# A nanobody against the Aminiphilus protease Prp

The target is the ribosomal-processing cysteine protease Prp from Aminiphilus, possibly one domain of it: MTTVRVFRREGAIAAVIAEGHTGYAPSGQDIVCAGVSVLMQCLQVGLEDVIGLRNADVVCDEKNGMMSIRWHDGDHPCVAVLAESIVRSMYGIAAGYPEMVRIIEEDHHADFQPSAFRA

The starting binder is a 124-residue nanobody: QVQLQESGGGLVQAGGSLRLSCTVSGRTSSIAALGWFRQAAGKGREFVAAMRISDDATYHTDSVKGRFTISKDSAKNTMYLQMNSLKPEDTAVYYCAHMSLSLAVKKEENYDNWGQGTQVTVSS

The predicted pose of the binder on its target:
Amino acid sequence: MTTVRVFRREGAIAAVIAEGHTGYAPSGQDIVCAGVSVLMQCLQVGLEDVIGLRNADVVCDEKNGMMSIRWHDGDHPCVAVLAESIVRSMYGIAAGYPEMVRIIEEDHHADFQPSAFRA
Amino acid sequence: QVQLQESGGGLVQAGGSLRLSCTVSGRTSSIAALGWFRQAAGKGREFVAAMRISDDATYHTDSVKGRFTISKDSAKNTMYLQMNSLKPEDTAVYYCAHMSLSLAVKKEENYDNWGQGTQVTVSS
């Protein structure tokens, strides 16, 4: 089971974490996991290389099949377009393969407690 | 495009209840969130409540928490705002709006299209 966590700050997307496989290399039988991995790579390339966002925090743990991408400015127009496209594509994969991919949404609503992404 | 139409406004006494409806049409698959804003006479438009479409998460401004409830009926493409324990300060024109990008829901500038508004008047 691949889990995609979408972190938001008052609705704005601020991070995406994909996890769920050990031994990261795709096989010919795990095309769904490969699709999630490609979407994460597209998110990283879009943020770092195309938009040129300098504050994106990218963590890859290939042994545990985990990739984490976090950024500061979720209201940046180009970031919002890219992140929305990636997240909606993740939902599309999860809808087609619900036994293989799930989406978990996390959002900080409280004005009294800063987002975890600020730390 | 997305079109929005509010209904259900009216005159109500303080402590009363009212349910607003927002019927949404057009390219509804493009919607990331739906929101309610209000504008009292002589004031700016302020955030009231919003719903994220992906998982039905809801957001409320502090002054309406516990009194107002946002919900939807996806089969009817309709969002609702149930307003209980109404106060004279809730008197305003209420607008529904949508956003196509997942931006901060409390900022009116992040919303793409707006309804025409429906008047809610709360008498003391």

The binder's CDR3 lies across the target's Arg8 to Ile13, Asp75 and a helix bearing Ala80, Val81, Glu84 and Arg88. CDR1 also reaches Arg88, while CDR2 meets Arg8, Glu10, Tyr91, Glu105, Asp107 and His109. Numbering is sequential along each chain and follows no antibody scheme.

Nothing here is measured in a lab: every structure is computed, and every effect is judged from the predicted interface. Each step makes one or more replacements in the baseline, the best binder so far.

## The CDR2 edge and the CDR3 core

The first step puts valine in place of Ser54, a CDR2 residue that rests on the target's Tyr91 and hydrogen-bonds to its Glu105. Predicted affinity is improved, and Val54 joins the baseline. The Glu105 bond goes, the Tyr91 contact stays, and the binder's Tyr59 gains a hydrogen bond to the target's Gly11 backbone. A nonpolar side chain probably suits the aromatic ring better than a hydroxyl does.

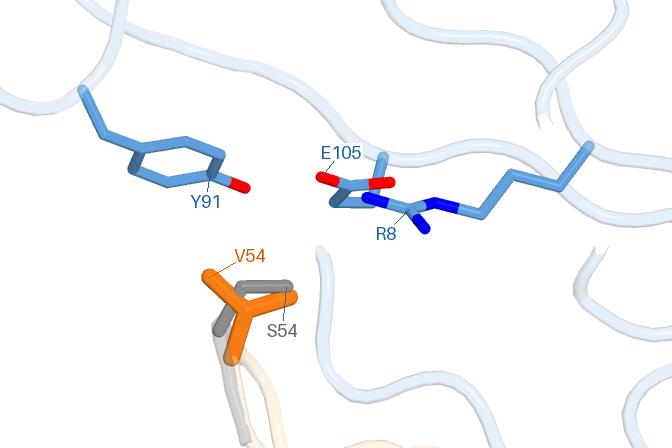
Valine in place of Ser54, with the target's Arg8, Tyr91 and Glu105; in close-ups the old side chain is gray, the new one orange and target residues blue. Here and below, any dashes link polar atoms that lie close in one sampled model; a bond that most other predictions lack is treated as absent in the text.

Next comes serine in place of Ala104, whose backbone hydrogen-bonds to the target's Asp75. The outcome for modelled engagement is an improvement, so Ser104 is carried forward. The backbone bond remains and the hydroxyl adds another to Asp75, which likely anchors CDR3 more firmly.

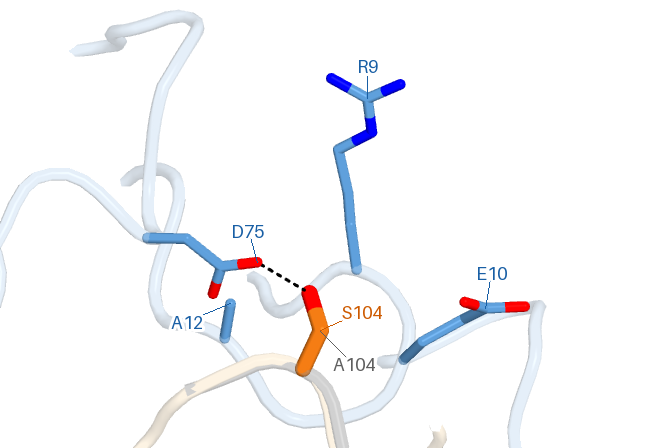
Serine in place of Ala104, with the target's Arg9, Glu10, Ala12 and Asp75.

The binder's Ser102 hydrogen-bonds to the target's Arg8 and Glu84 and sits against Ile13. Leucine in its place hurts predicted binding badly and is dropped. It lies against the target's Gly11 and Glu84 but makes none of serine's hydrogen bonds, and the binder's Ser30, Thr58 and Leu101 lose contacts too. A bulky nonpolar group seems ill suited to this spot between charged residues.

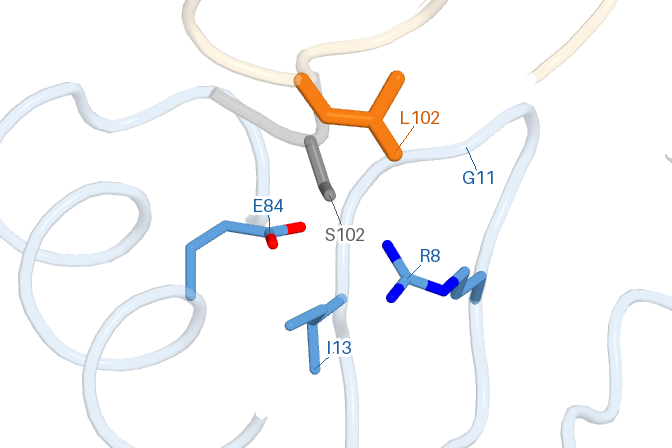
Leucine in place of Ser102, with the target's Arg8, Gly11, Ile13 and Glu84.

The following step tries lysine in place of Ser100, which bonds through its backbone to the target's Arg88. Computed affinity is conserved, and the baseline stands. Lysine keeps the same bond, presumably because that bond makes no use of the side chain.

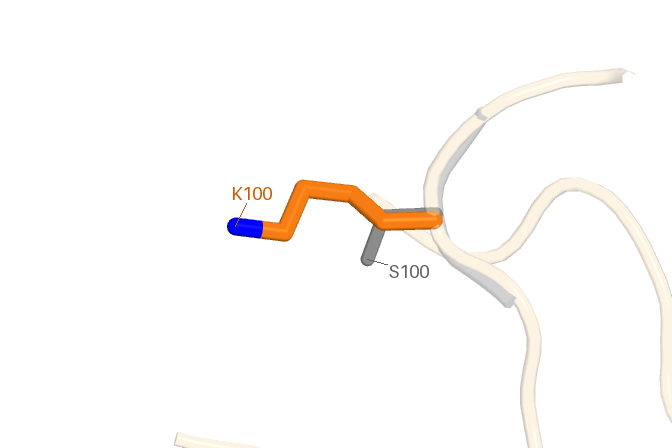
Lysine in place of Ser100, with no target residue near enough to draw.

With methionine in place of Leu103, which leans on the target's Asp75 and Ala80, the predicted outcome is no real change, and leucine stays. Methionine covers the same pair, apparently an even trade, although the binder's Ser102 gains a backbone bond to the target's Ile13.

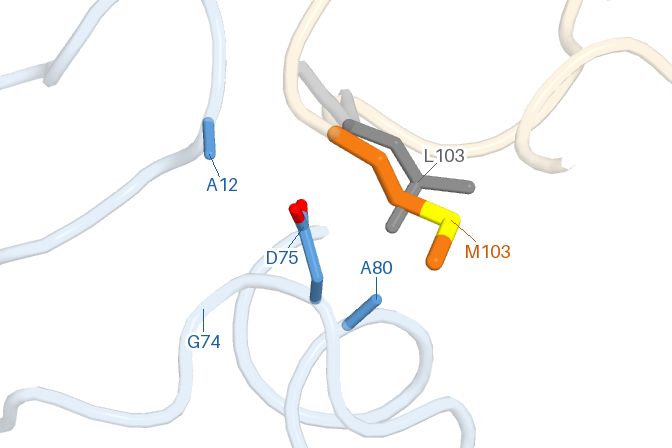
Methionine in place of Leu103, with the target's Ala12, Gly74, Asp75 and Ala80.

## The C-terminal loop, Glu10 and the helix

One step combines isoleucine in place of both Asp56 and Ala57 with leucine in place of Ser100. Asp56 grazes the target's Phe112 and Pro114, Ala57 rests on its Gln113, and Ser100 holds its Arg88. The set hurts modelled binding and is discarded. Leu100 keeps the backbone bond, but Ile56 has no stable contact and Ile57 only brushes the target's Asp107. The binder's Thr58 loses its backbone bond to the target's Phe112, and Tyr59 leaves the target's Ala110. CDR2 may be parting from this loop, though no single replacement can be blamed.

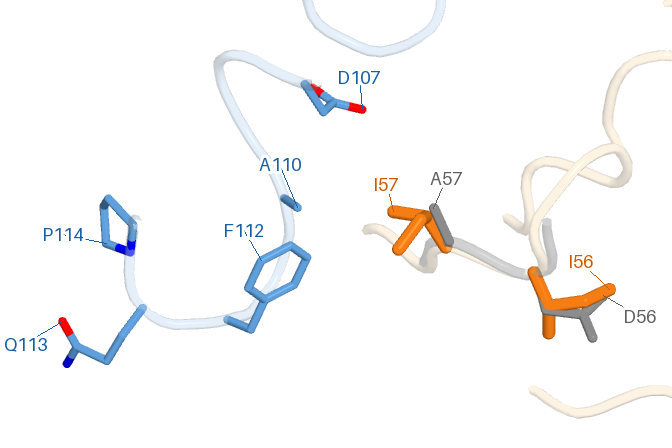
Isoleucine in place of Asp56 and Ala57, with the target's Asp107, Ala110, Phe112, Gln113 and Pro114.

The binder's Val105 pairs backbone to backbone with the target's Glu10. Tyrosine in its place gives a conserved predicted affinity and is not kept. The pairing survives, and the ring settles against the target's Glu10 and Gly11. That gain may be offset in CDR2, where Thr58 and Tyr59 lose hydrogen bonds to the target's backbone.

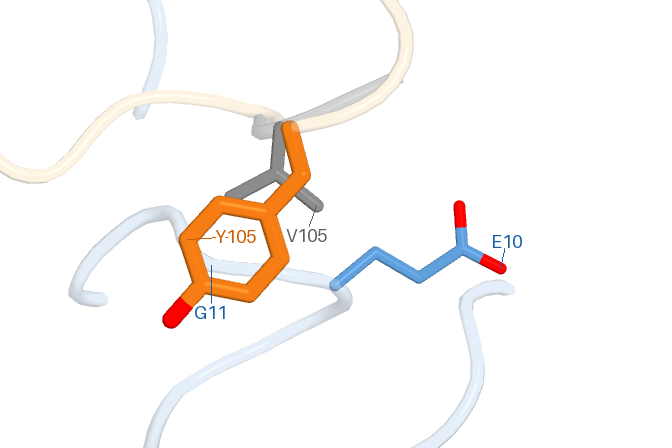
Tyrosine in place of Val105, with the target's Glu10 and Gly11.

Another step puts aspartate in place of Ser100, the backbone partner of the target's Arg88. Computed engagement is essentially unchanged, so serine remains. The bond persists and no salt bridge forms. With lysine also neutral in effect, charge seems unimportant here.

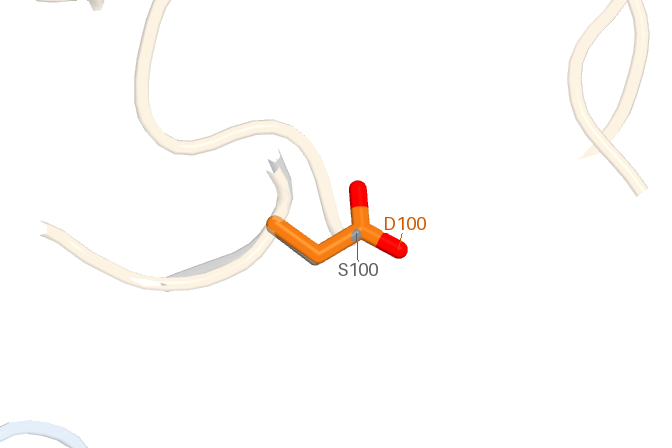
Aspartate in place of Ser100, with no target residue near enough to draw.

Tryptophan in place of Asp56, which skims the target's Phe112 and Pro114, neither helps nor hurts predicted binding and is left out. Even this large ring scarcely reaches those residues, suggesting that the side chain lies mostly outside the interface.

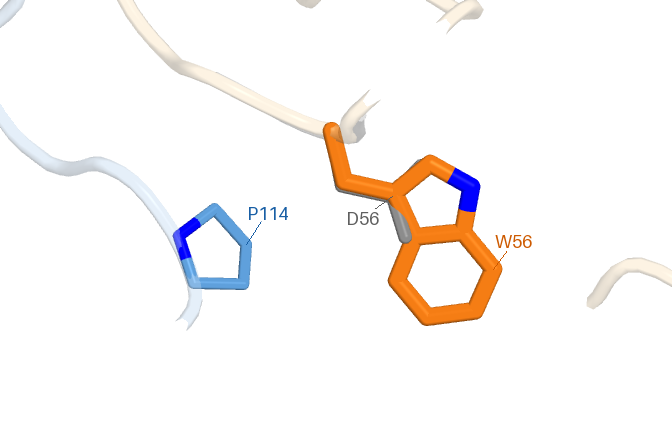
Tryptophan in place of Asp56, with the target's Pro114.

Next is tyrosine in place of Ser102, the residue bridging the target's Arg8 and Glu84. Modelled affinity is severely compromised, and serine is retained. Tyrosine lies against Glu84 and the target's Arg88 and hydrogen-bonds to the latter, but serine's bonds are gone. The binder's Ser30 and Ser100 both release Arg88, and Val54 leaves the target's Tyr91. As with leucine, extra bulk probably shifts the binder, and a hydroxyl on so long a side chain is no substitute.

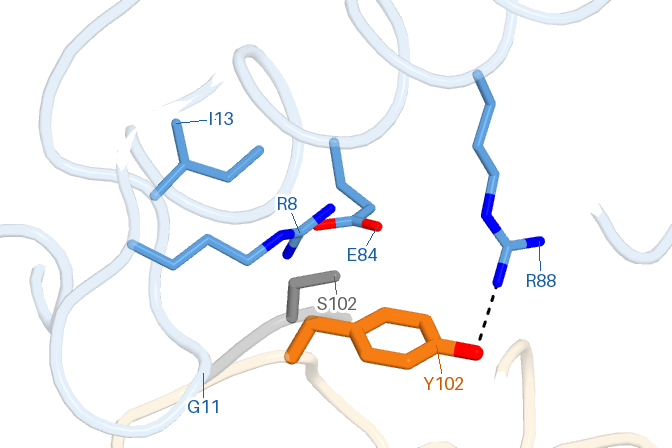
Tyrosine in place of Ser102, with the target's Arg8, Gly11, Ile13, Glu84 and Arg88.

## Around Arg8 and Asp75

This step brings together glutamine in place of Arg52, glycine in place of Asp56 and methionine in place of Leu103. Arg52 forms a salt bridge with the target's Asp107 but presses against its like-charged Arg8. Asp56 is marginal, and Leu103 covers the target's Asp75 and Ala80. The predicted outcome is an improvement, and all three enter the baseline.

Gln52 only grazes the target's Arg8 and Gly11, Gly56 remains marginal, and Met103 covers the same pair. The binder's Asp55 gains a hydrogen bond to the target's Gln113, and Ser102 a backbone bond to its Ile13. Relief of charge repulsion may outweigh the lost salt bridge, or glycine may let CDR2 settle. Methionine alone makes little difference, and the other two are not tested separately.

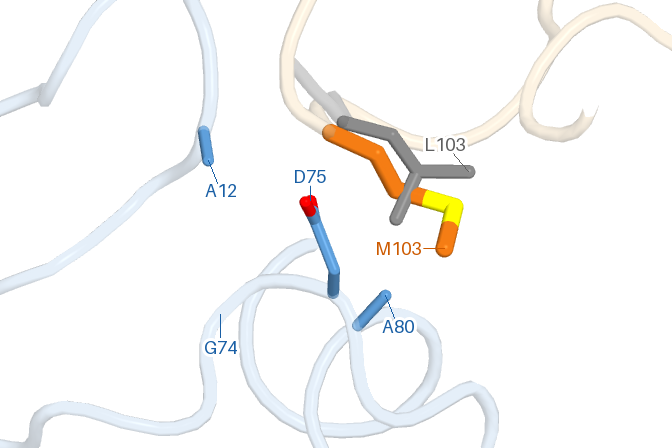
Methionine in place of Leu103, with the target's Ala12, Gly74, Asp75 and Ala80.

Lysine in place of Met103, which now covers the target's Asp75 and Ala80, neither helps nor hurts computed binding, so methionine stays. Lysine makes the same contacts without a salt bridge, while the binder's Asn110 gains a hydrogen bond to Asp75. An aliphatic stretch, common to all three residues tried here, appears sufficient.

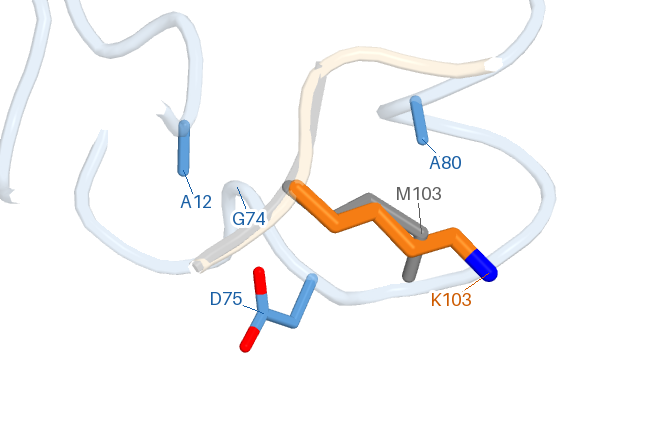
Lysine in place of Met103, with the target's Ala12, Gly74, Asp75 and Ala80.

## CDR1 and the rim of the site

In CDR1, Ser30 bonds through its backbone to the target's Arg88. Lysine in its place conserves predicted affinity and is not adopted. The bond holds, probably indifferent to the side chain, and the binder's Gln52 comes to rest on the target's Arg8.

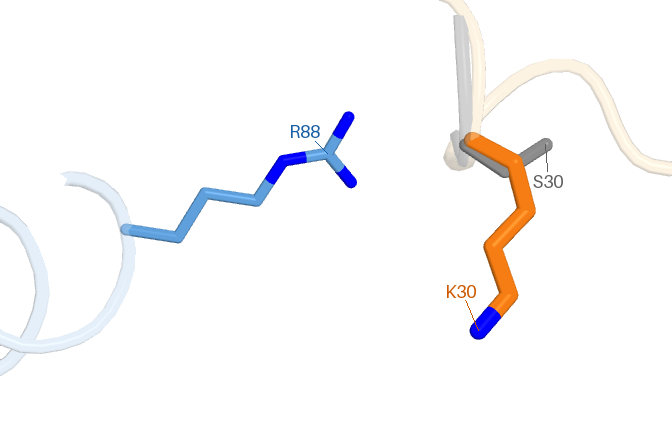
Lysine in place of Ser30, with the target's Arg88.

For threonine in place of Ser104, which grips the target's Asp75 by backbone and side chain, the modelled outcome is no appreciable change. Serine stays. Threonine makes both bonds, consistent with the hydroxyl being what counts. Elsewhere, the binder's Gln52 gains a hydrogen bond to the target's Arg8, while Lys106 loses its salt bridge to the target's Glu10 and Asp55 its contact with the target's Phe117.

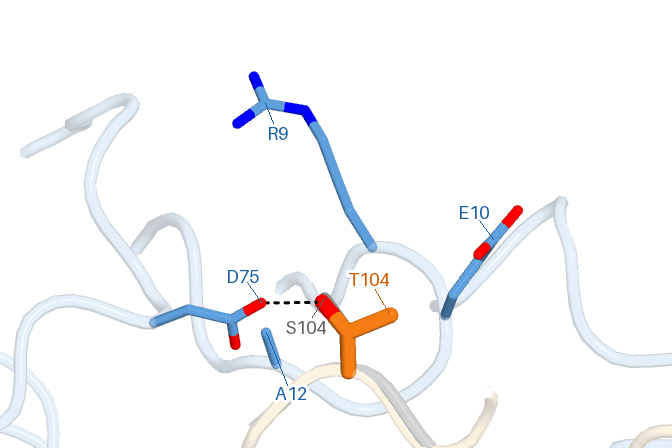
Threonine in place of Ser104, with the target's Arg9, Glu10, Ala12 and Asp75.

Another step joins methionine in place of Val54, asparagine in place of Tyr59 and tryptophan in place of Ser100. On the target, Val54 touches Tyr91 and Phe117, and Ser100 holds Arg88. Tyr59 lies across the target's Glu10, Asp107, His109 and Ala110, hydrogen-bonding to Asp107 and the Gly11 backbone. The combination hurts predicted binding sharply and is rejected.

Met54 keeps only Tyr91, Asn59 scarcely reaches Glu10, and Trp100 loses the Arg88 bond. The binder's Asp55 and Ala57 also let go of the target's Gln113. Losing tyrosine's broad footprint is a plausible cause, but the three effects cannot be separated.

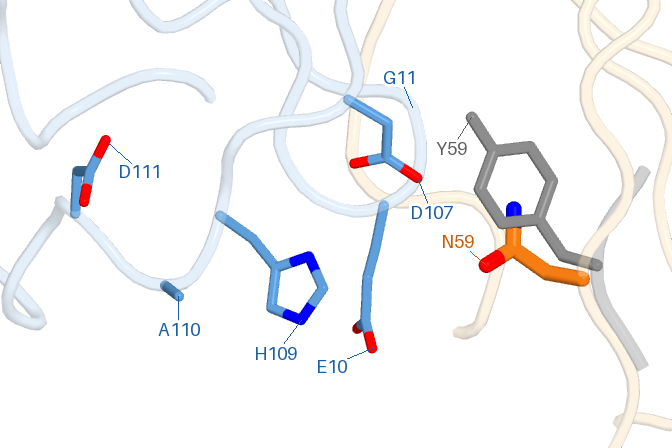
Asparagine in place of Tyr59, with the target's Glu10, Gly11, Asp107, His109, Ala110 and Asp111.

With tyrosine in place of Ile31, a CDR1 residue that just brushes the target's Arg88, computed affinity is compromised, and isoleucine stays. Tyrosine makes equally little contact. The binder's Asp55 loses its bond to the target's Gln113, while Met103 gains a backbone bond to the target's Ala12. These distant changes do not clearly explain the loss.

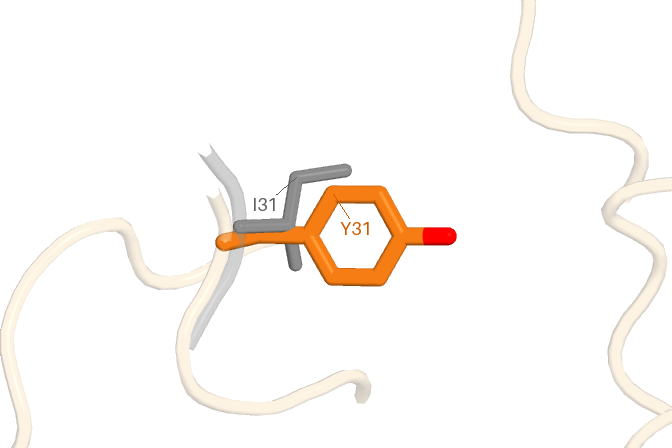
Tyrosine in place of Ile31, with no target residue near enough to draw.

## What the target wants

The best design carries Gln52, Val54, Gly56, Met103 and Ser104. Its modelled interface is confident, and its predicted binding is far better than that of the start.

Its sequence is: QVQLQESGGGLVQAGGSLRLSCTVSGRTSSIAALGWFRQAAGKGREFVAAMQIVDGATYHTDSVKGRFTISKDSAKNTMYLQMNSLKPEDTAVYYCAHMSLSMSVKKEENYDNWGQGTQVTVSS

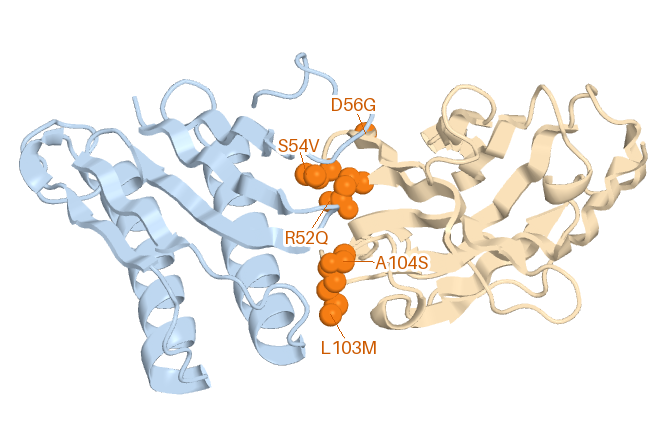
The whole final complex, with the target pale blue, the binder pale orange and side chains that differ from the start as orange spheres.

In CDR3, the predictions favor serine at 102 between the target's Arg8 and Glu84, a small hydroxyl side chain at 104 for its Asp75, and an aliphatic stretch at 103 over its Ala80. Leu101 against the helix and the salt bridges from Lys106 and Lys107 to the target's Glu10 and Asp75 also carry the interface, though none is varied.

In CDR2, they favor valine at 54 against the target's Tyr91 and Phe117 and, on evidence from combined replacements only, tyrosine at 59 and glutamine at 52 with glycine at 56. The target's C-terminal loop is held by the backbone of the binder's Thr58, with framework His60 and Lys65 engaging the target's Asp111.

Binder positions 30, 100 and 105 bond through the backbone, and no new side chain tried alone there brings a predicted gain. The predictions argue most strongly against bulk at 102, and also against tyrosine at 31 and combinations that loosen CDR2 from the C-terminal loop.